Mutations in a 72-residue minibinder against a SnoaL-like polyketide cyclase

Target, a SnoaL-like polyketide cyclase (possibly a single domain of it) from an unclassified Mycobacterium: MVSQVVLVVLDEYYAVMNRHDIGGIADVVTDDVIVHDDLFVDHIIRGSGEFRAAFEDLWKAVPDLRFTEMHDPFLADGAPRCAVHGRMTGTLVSEFSTFGWTRVGGSVDVEYMAVYEVAVDRISYIRLCLNPTIAAAQVGDPELKTRQINAA

Starting binder: SRYTEEDLENTGAMGAMVLAMIQEVKREAARSSRRDDREELERISHMLKQLFRMLVRLYHEMEQELERERRQ

Predicted structure:
Amino acid sequence: MVSQVVLVVLDEYYAVMNRHDIGGIADVVTDDVIVHDDLFVDHIIRGSGEFRAAFEDLWKAVPDLRFTEMHDPFLADGAPRCAVHGRMTGTLVSEFSTFGWTRVGGSVDVEYMAVYEVAVDRISYIRLCLNPTIAAAQVGDPELKTRQINAA
Amino acid sequence: SRYTEEDLENTGAMGAMVLAMIQEVKREAARSSRRDDREELERISHMLKQLFRMLVRLYHEMEQELERERRQ
């Protein structure tokens, strides 16, 4: 059944991402995966290679980065798709300029919503929605946040 | 033909059996109070999920091949 495939693939994907298993990413996402994550401002990740490289760098900055499902996923009826209400947590141990995260020692704790699509047995599309301003208040540069508000 | 309708049905049945095993291993892990037992059951669960995904790929390949043959 399509829904059971989606759940198994999602479980394996979260296990890879929560183990920080660099080598396992290509096993759980398609070669041409599309990742549209609000933390990667103005950028859509295309392909498993770019996805792996981005998370390899992120995991160095946040070695305890973790994604947890707050409850069971929302399943699409008869389609290889689901939505997750999740929580992203971690501790910044070095600056991560890609997200503007500069408060080393700070904790990130942000809720998100994400849509996942599955092609056969791997994730083929991720849309992760969150409010980057919440993360910036936790681990970002307060001066950059203030300047962004005043420039709008 | 490389595959028959029976091959497709048998592969689907194997997938269902592996899925049932995944669910049973999860139930057993939830009941286990010992950390070593839970860790071993998680390893078994991971291996069963990999097998399940392989059966999904095989089922898909069979399905596509049979579909092509029906069009001829």
């Amino acid at each position: 059944m399509v829904s059971q495939v989606v759940l198994v693939v999602l479980d394996e994907y979260y296990a890879v991402m929560n183990r920080h298993d660099i080598g396992g990413i290509a096993d759980v996402v398609t070669d041409d995966v599309i990742v549209h994550d609000d933390l990667f401002v103005d950028h859509i990740i295309r392909g498993s290679g770019e996805f792996r490289a981005a998370f390899e760098d992120l995991w160095k900055a946040v070695p305890d980065l973790r994604f947890t499902e707050m409850h069971d996923p929302f399943l699409a009826d008869g389609a290889p798709r689901c939505a997750v209400h999740g929580r992203m947590t971690g501790t910044l141990v070095s600056e991560f300029s890609t997200f503007g995260w500069t408060r080393v020692g700070g904790s990130v704790d942000v809720e998100y919503m994400a849509v996942y699509e599955v092609a056969v047995d791997r994730i083929s599309y991720i849309r992760l929605c969150l409010n980057p301003t919440i993360a910036a208040a936790q681990v970002g540069d307060p001066e950059l946040k203030t300047r962004q508000i005043n420039a709008a | 033909s490389r595959y028959t309708e029976e091959d497709l049905e048998n592969t689907g049945a194997m997938g269902a059996m592996v899925l049932a095993m995944i669910q049973e291993v999860k139930r057993e892990a939830a009941r286990s109070s010992r950390r070593d037992d839970r860790e071993e059951l998680e390893r078994i669960s991971h291996m069963l999920k990999q097998l399940f995904r392989m059966l999904v790929r095989l089922y898909h390949e069979m399905e596509q091949e049979l579909e092509r043959e029906r069009r001829q």

The site comprised the target's Met1, a helical face running from Gln4 to Arg19, and the strand and loop residues Ala119 to Arg122. It offered both nonpolar surface (Val5, Val8, Val9, Val120) and acidic groups (Asp11, Glu12, Asp121). The starting binder met it mainly with helix 2, between His46 and His60, while Leu19 of helix 1 lay against the target's Gln4.

Every structure here, and every gain, loss or neutral effect, is a computational estimate and was not measured. Each mutant was made from and compared with the template, meaning the best design up to that point. Mutated residues always belong to the binder.

Mutant 1. Arg43→Glu/His60→Tyr was favored by the calculation. Position 43, in helix 2, had no persistent contact with the target before or after. Tyr60 packed against the target's Val120, as histidine had. Its larger, less polar ring may cover a valine better, but the contact partners did not change and neither mutation was tested alone. Both were carried into the new template.

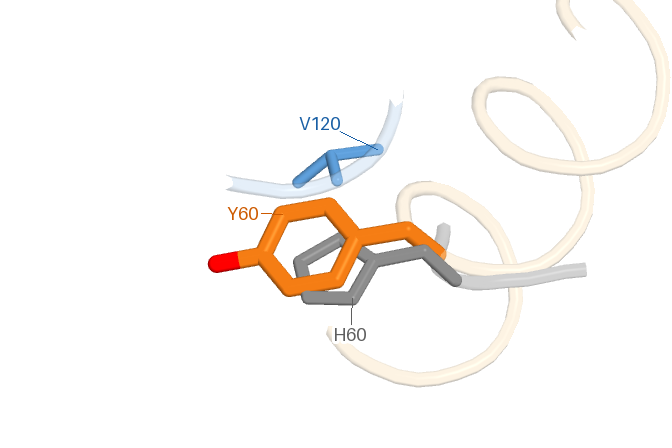
His60→Tyr beside the target's Val120, with the old side chain in gray, the new one in orange and target residues in blue. Here and below, any dashes link polar atoms that lie close in one sampled model; a bond that most other predictions lack is treated as absent in the text.

Mutant 2. Phe52→Tyr/Arg53→Ala was predicted to be severely damaging, and no reliable binding mode emerged. In the template, Phe52 rested on the target's Met1, Val5 and Val8. Arg53 lay across the target's Val8, Val9 and Asp121 and hydrogen-bonded to the backbone of Asp27 and Asp121. A hydroxyl added in nonpolar surroundings, or the space left by alanine, could account for the loss.

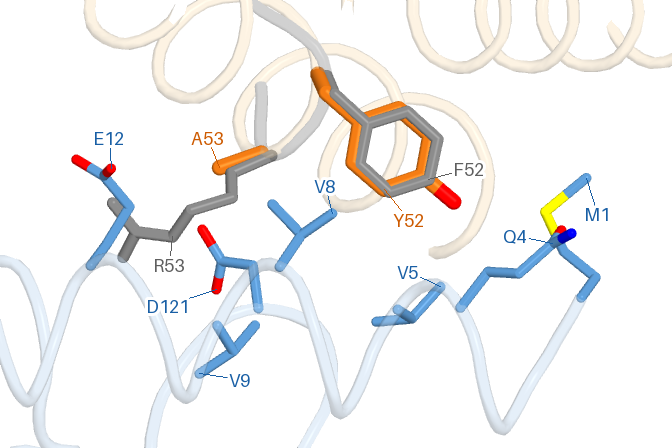
Phe52→Tyr/Arg53→Ala overlaid on the template's pose, with target residues including Met1, Val5, Val8, Val9 and Asp121.

Mutant 3. The calculation strongly disfavored Arg53→Val/Arg57→His and could not place the binder with confidence. Arg57 had packed against the target's Asp121 and formed a salt bridge with it, despite the like charge of the target's Arg122 nearby. Histidine is shorter and mostly neutral, and valine may not reach the surface that Arg53 covered. Valine is also a poor helix former.

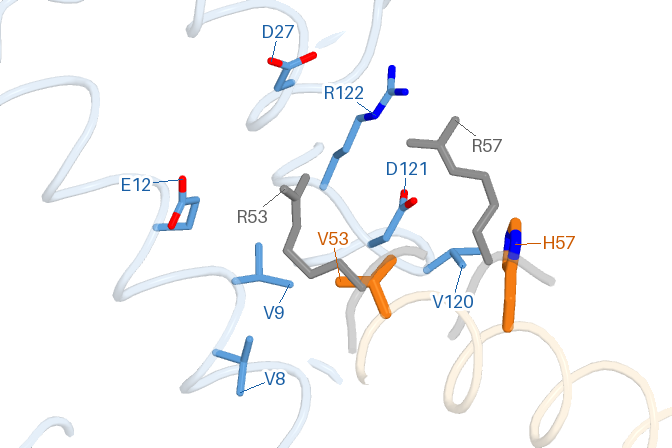
Arg53→Val/Arg57→His among target residues including Val8, Val9, Asp27, Asp121 and Arg122.

Mutant 4. Lys49→Met/Phe52→Tyr was heavily disfavored, with no dependable model of the complex. Lys49 had lain against the target's Val8 and Glu12 and paired with Asp11, a salt bridge that methionine cannot make. Tyr52 was shared with mutant 2, which cast suspicion on its hydroxyl without isolating it.

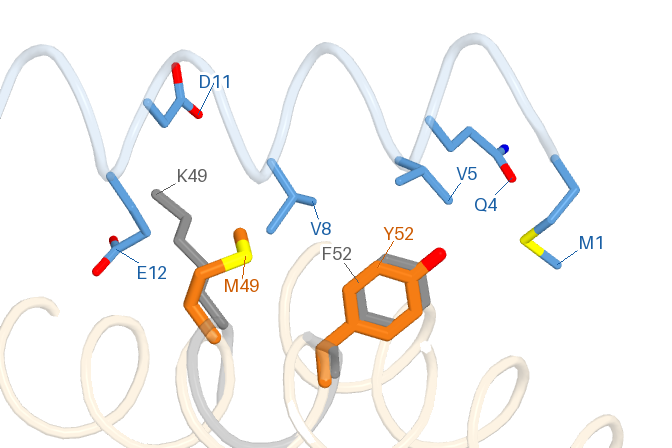
Lys49→Met/Phe52→Tyr superposed on the template's pose, near target residues including Val5, Val8, Asp11 and Glu12.

Mutant 5. For Phe52→Ala/Arg53→Glu, the predicted damage was large, and the binder's position became uncertain. Alanine removed the ring that had covered the target's Met1, Val5 and Val8. Glutamate put a negative charge where arginine had touched valines and the target's Asp121. Lost packing and charge repulsion were both plausible causes.

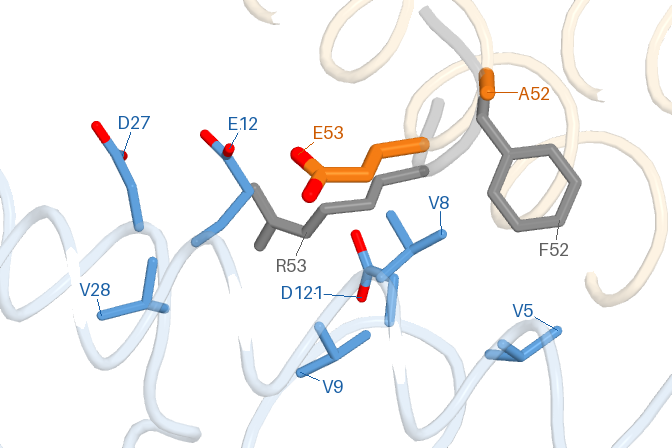
Phe52→Ala/Arg53→Glu in the template's pose, with target residues including Val5, Val8, Val9, Glu12 and Asp121.

Mutant 6. Phe52→His/Arg53→Lys was strongly disfavored by the calculation and yielded no trustworthy pose. A ring and a positive charge were both retained, so those features alone were not enough. Histidine is probably too polar for the target valines under Phe52, and lysine may be a poor substitute for arginine's flat, hydrogen-bonding head. The template remained mutant 1.

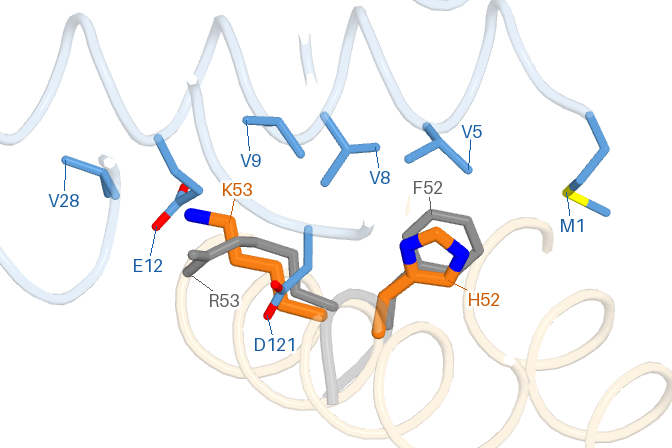
Phe52→His/Arg53→Lys laid onto the template's pose, beside target residues including Met1, Val5, Val8, Val9 and Asp121.

Mutant 7. Ala16→Glu/Arg53→Leu was predicted to be advantageous. Glu16, in helix 1, packed against the target's Met1, where alanine had made no lasting contact. Leu53 kept the packing on the target's Val8, Val9 and Asp121 but gave up the backbone hydrogen bonds. The binder's Gln50 also lost a hydrogen bond to the target's Glu12. Those bonds were therefore dispensable here, and the value of position 53 seemed to lie in covering the valines, which suits leucine. Credit could not be divided between the mutations, and both entered the template.

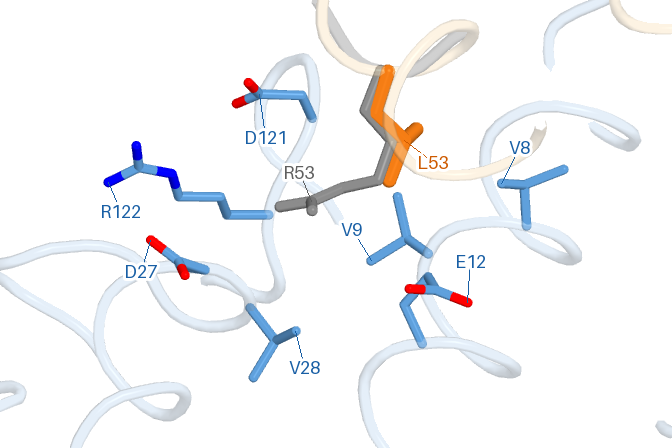
Arg53→Leu with target residues including Val8, Val9, Glu12 and Asp121.

Mutant 8. Lys49→Arg/Tyr60→Glu was predicted to be highly damaging. Arg49 packed on the same target residues as lysine (Val8, Asp11 and Glu12), but its salt bridge went to Glu12, while the binder's Lys26 took over Asp11. Glu60 made no sustained contact, and the binder's Val56 also came away from the target's Val120. Since charge pairing survived around position 49, the likelier cause was the uncovering of Val120, a poor partner for a carboxylate.

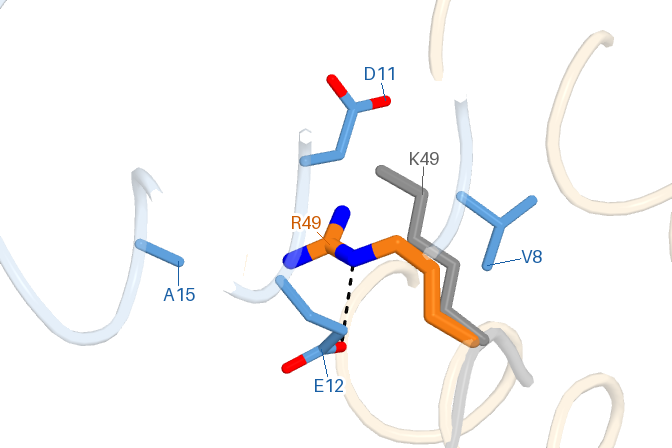
Lys49→Arg near the target's Val8, Asp11, Glu12 and Ala15.

Mutant 9. The calculation favored Lys49→Gly/Tyr59→Gln. Gly49 only grazed the target's Val8 and Glu12, and position 59 had no stable contact in either form. The gains appeared elsewhere in the binder: Lys26 paired with the target's Asp11, Glu43 formed a salt bridge with the target's Arg19, and His46 hydrogen-bonded to that same arginine. Leu53 lost its contact with the target's Asp121. Removing the long lysine may have let the helices settle differently, outweighing glycine's usual cost in a helix, though Gln59 could also have contributed. This mutant became the template.

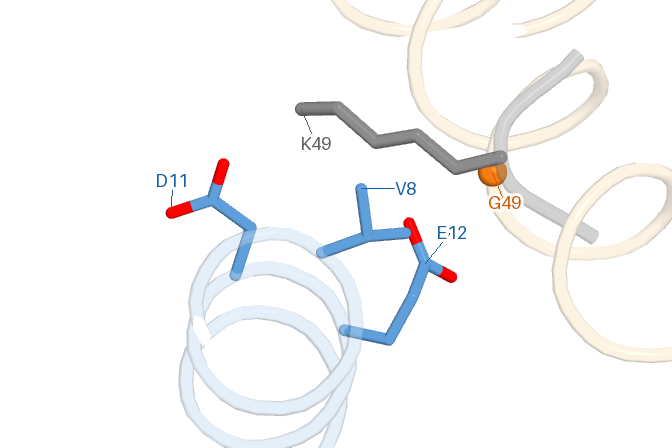
Lys49→Gly opposite the target's Val8, Asp11 and Glu12.

Mutant 10. Gln50→Arg/Val56→Ile was sharply disfavored, leaving no credible arrangement of the two chains. Gln50 had only brushed the target's Glu12, whereas Val56 packed against the target's Val5 and Val120. Isoleucine's extra carbon may have crowded a close fit, or the longer, charged Arg50 may have interfered.

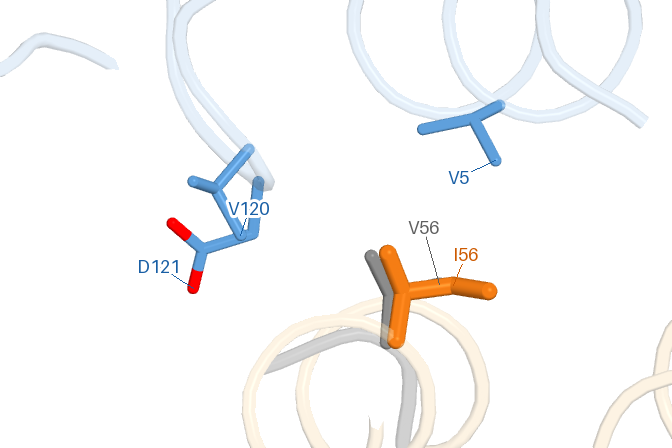
Val56→Ile overlaid on the template's pose, with the target's Val5, Val120 and Asp121.

Mutant 11. Severe damage was predicted for Lys26→Ser/Phe52→Met, and the binding mode was unresolved. Serine could not maintain Lys26's salt bridge to the target's Asp11. Methionine kept position 52 nonpolar but replaced the flat ring on the target's Met1, Val5 and Val8 with a flexible chain. Like the earlier results, this suggested a need for phenylalanine, although position 52 was never changed alone.

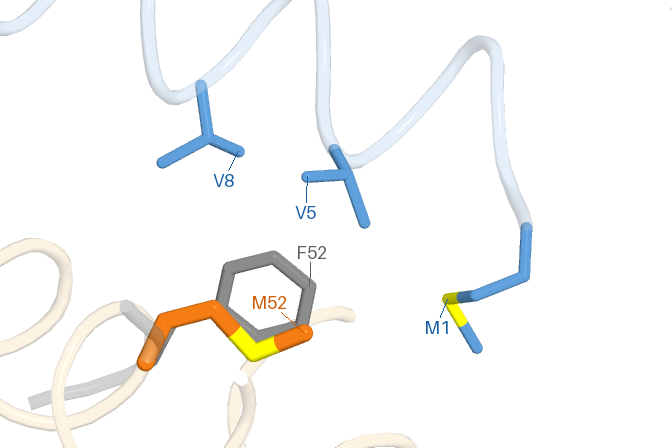
Phe52→Met in the template's pose, against the target's Met1, Val5 and Val8.

Mutant 12. Gln23→His/Glu65→Ser was predicted to be tolerated, with essentially no change. In helix 1, His23 hydrogen-bonded to the target's Gln4, which glutamine had scarcely reached. Position 65 stayed out of regular contact. A peripheral hydrogen bond may gain little over bonding to water. Neither mutation was kept.

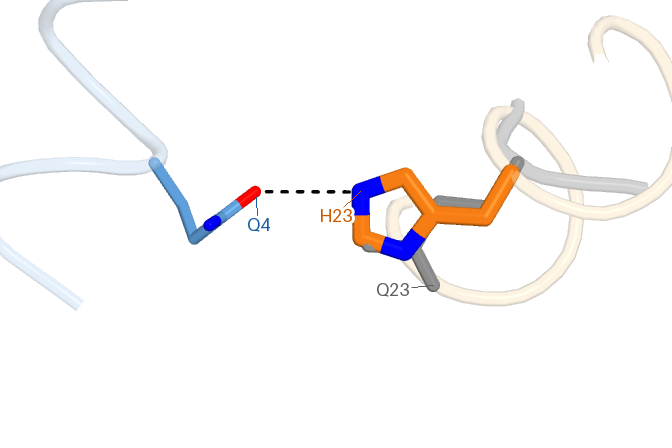
Gln23→His next to the target's Gln4.

Mutant 13. Gly49→Asn/Arg57→Leu was about neutral in the calculation. Asn49 packed on the target's Val8 and Glu12 and hydrogen-bonded to Glu12, and the binder's His46 also packed on that glutamate. Leu57, however, lost the salt bridge to the target's Asp121 and made only glancing contact with it and Val120. The binder's Glu43 and His46 both released the target's Arg19. Gains and losses may have cancelled, and the Arg57 salt bridge was not essential in this setting. The template was unchanged.

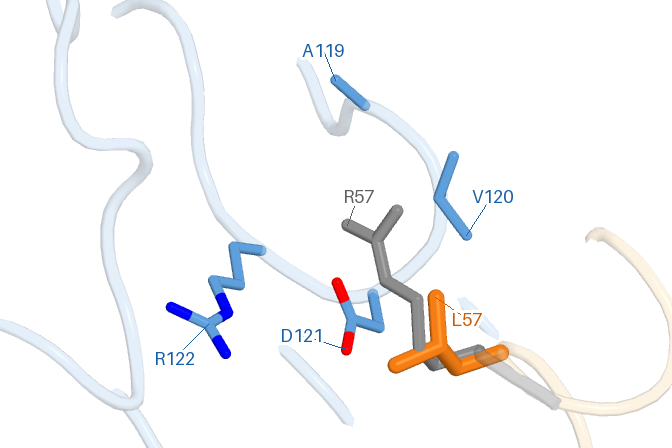
Arg57→Leu beside the target's Ala119, Val120, Asp121 and Arg122.

Mutant 14. Glu43→Gln/Arg57→Glu was strongly disfavored, and no convincing complex was obtained. The mutations removed the charge pairing with the target's Arg19 and Asp121, at opposite ends of the site. Mutant 13 had lost the same salt bridges without a net penalty, so repulsion between Glu57 and the target's Asp121 was a plausible additional cost.

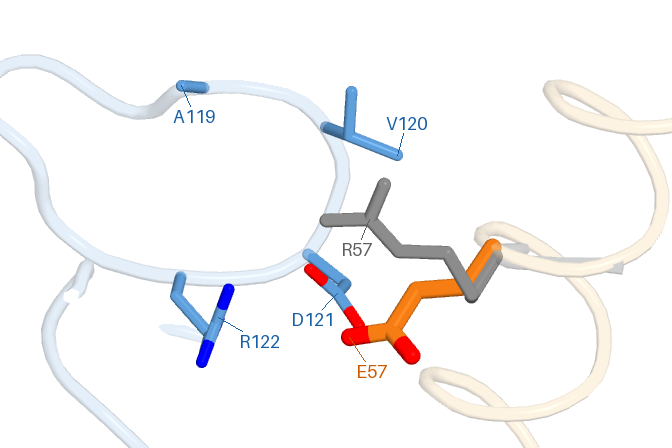
Arg57→Glu superposed on the template's pose, near the target's Ala119, Val120, Asp121 and Arg122.

Mutant 15. Leu53→Phe/Tyr60→Phe was predicted to be very damaging, with the binder's placement in doubt. Leu53 had fitted against the target's Val8, Val9 and Glu12, where a rigid ring may be too bulky. Phe60 should still suit the target's Val120 chemically, making position 53 the likelier problem, although a role for the tyrosine hydroxyl was not excluded.

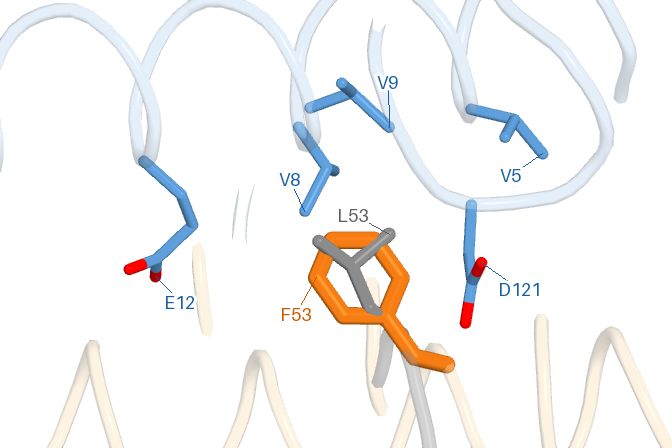
Leu53→Phe among the target's Val5, Val8, Val9, Glu12 and Asp121.

Mutant 16. The calculation heavily disfavored Asp7→Gln/Gln50→Arg and found no secure pose. The binder's Asp7 had no consistent target contact, and Gln50 only skimmed the target's Glu12, so the contacts did not explain the result. Arg50 was shared with mutant 10, which made it the common suspect and left Ile56 less clearly implicated.

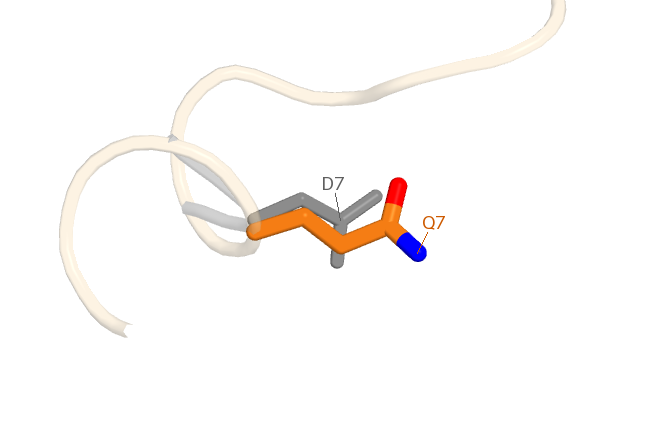
Asp7→Gln laid onto the template's pose, with no target residue near enough to be drawn.

The best design overall was mutant 9, which carried Ala16→Glu/Arg43→Glu/Lys49→Gly/Arg53→Leu/Tyr59→Gln/His60→Tyr. The calculation favored it over the starting binder by a wide margin and modelled its interface with confidence.

Final binder: SRYTEEDLENTGAMGEMVLAMIQEVKREAARSSRRDDREELEEISHMLGQLFLMLVRLQYEMEQELERERRQ

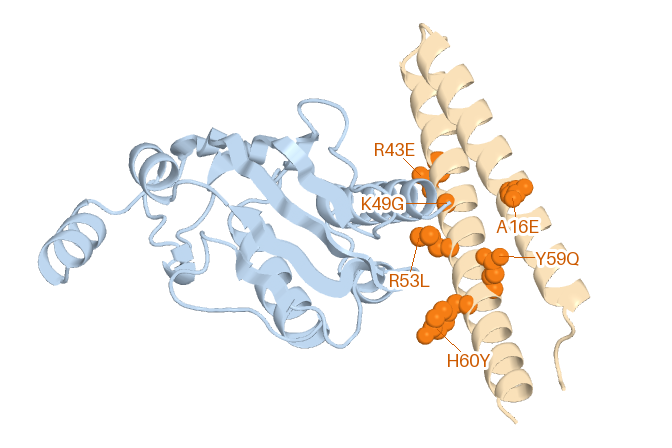
The whole final complex, with the target in pale blue, the binder in pale orange and the side chains that differ from the start as orange spheres.

For this target, the predictions favored a closely fitted nonpolar strip along the binder's helix 2. That meant phenylalanine at 52 over the target's Met1, Val5 and Val8, leucine at 53 over Val8 and Val9, valine at 56 against Val5 and Val120, and tyrosine at 60 on Val120. From helix 1, Glu16 and Leu19 added packing on the target's Met1 and Gln4.

Around this strip, the predictions favored complementary polar groups: the binder's Lys26 for the target's Asp11, Glu43 and His46 for Arg19, and Arg57 for Asp121. These looked more exchangeable than the nonpolar center, and position 49 needed no side chain. Because mutations came in pairs, the warnings remain inferences. The predictions argued against replacing Phe52, against much smaller or aromatic residues at 53, against glutamate at 53, 57 or 60, and against arginine at 50.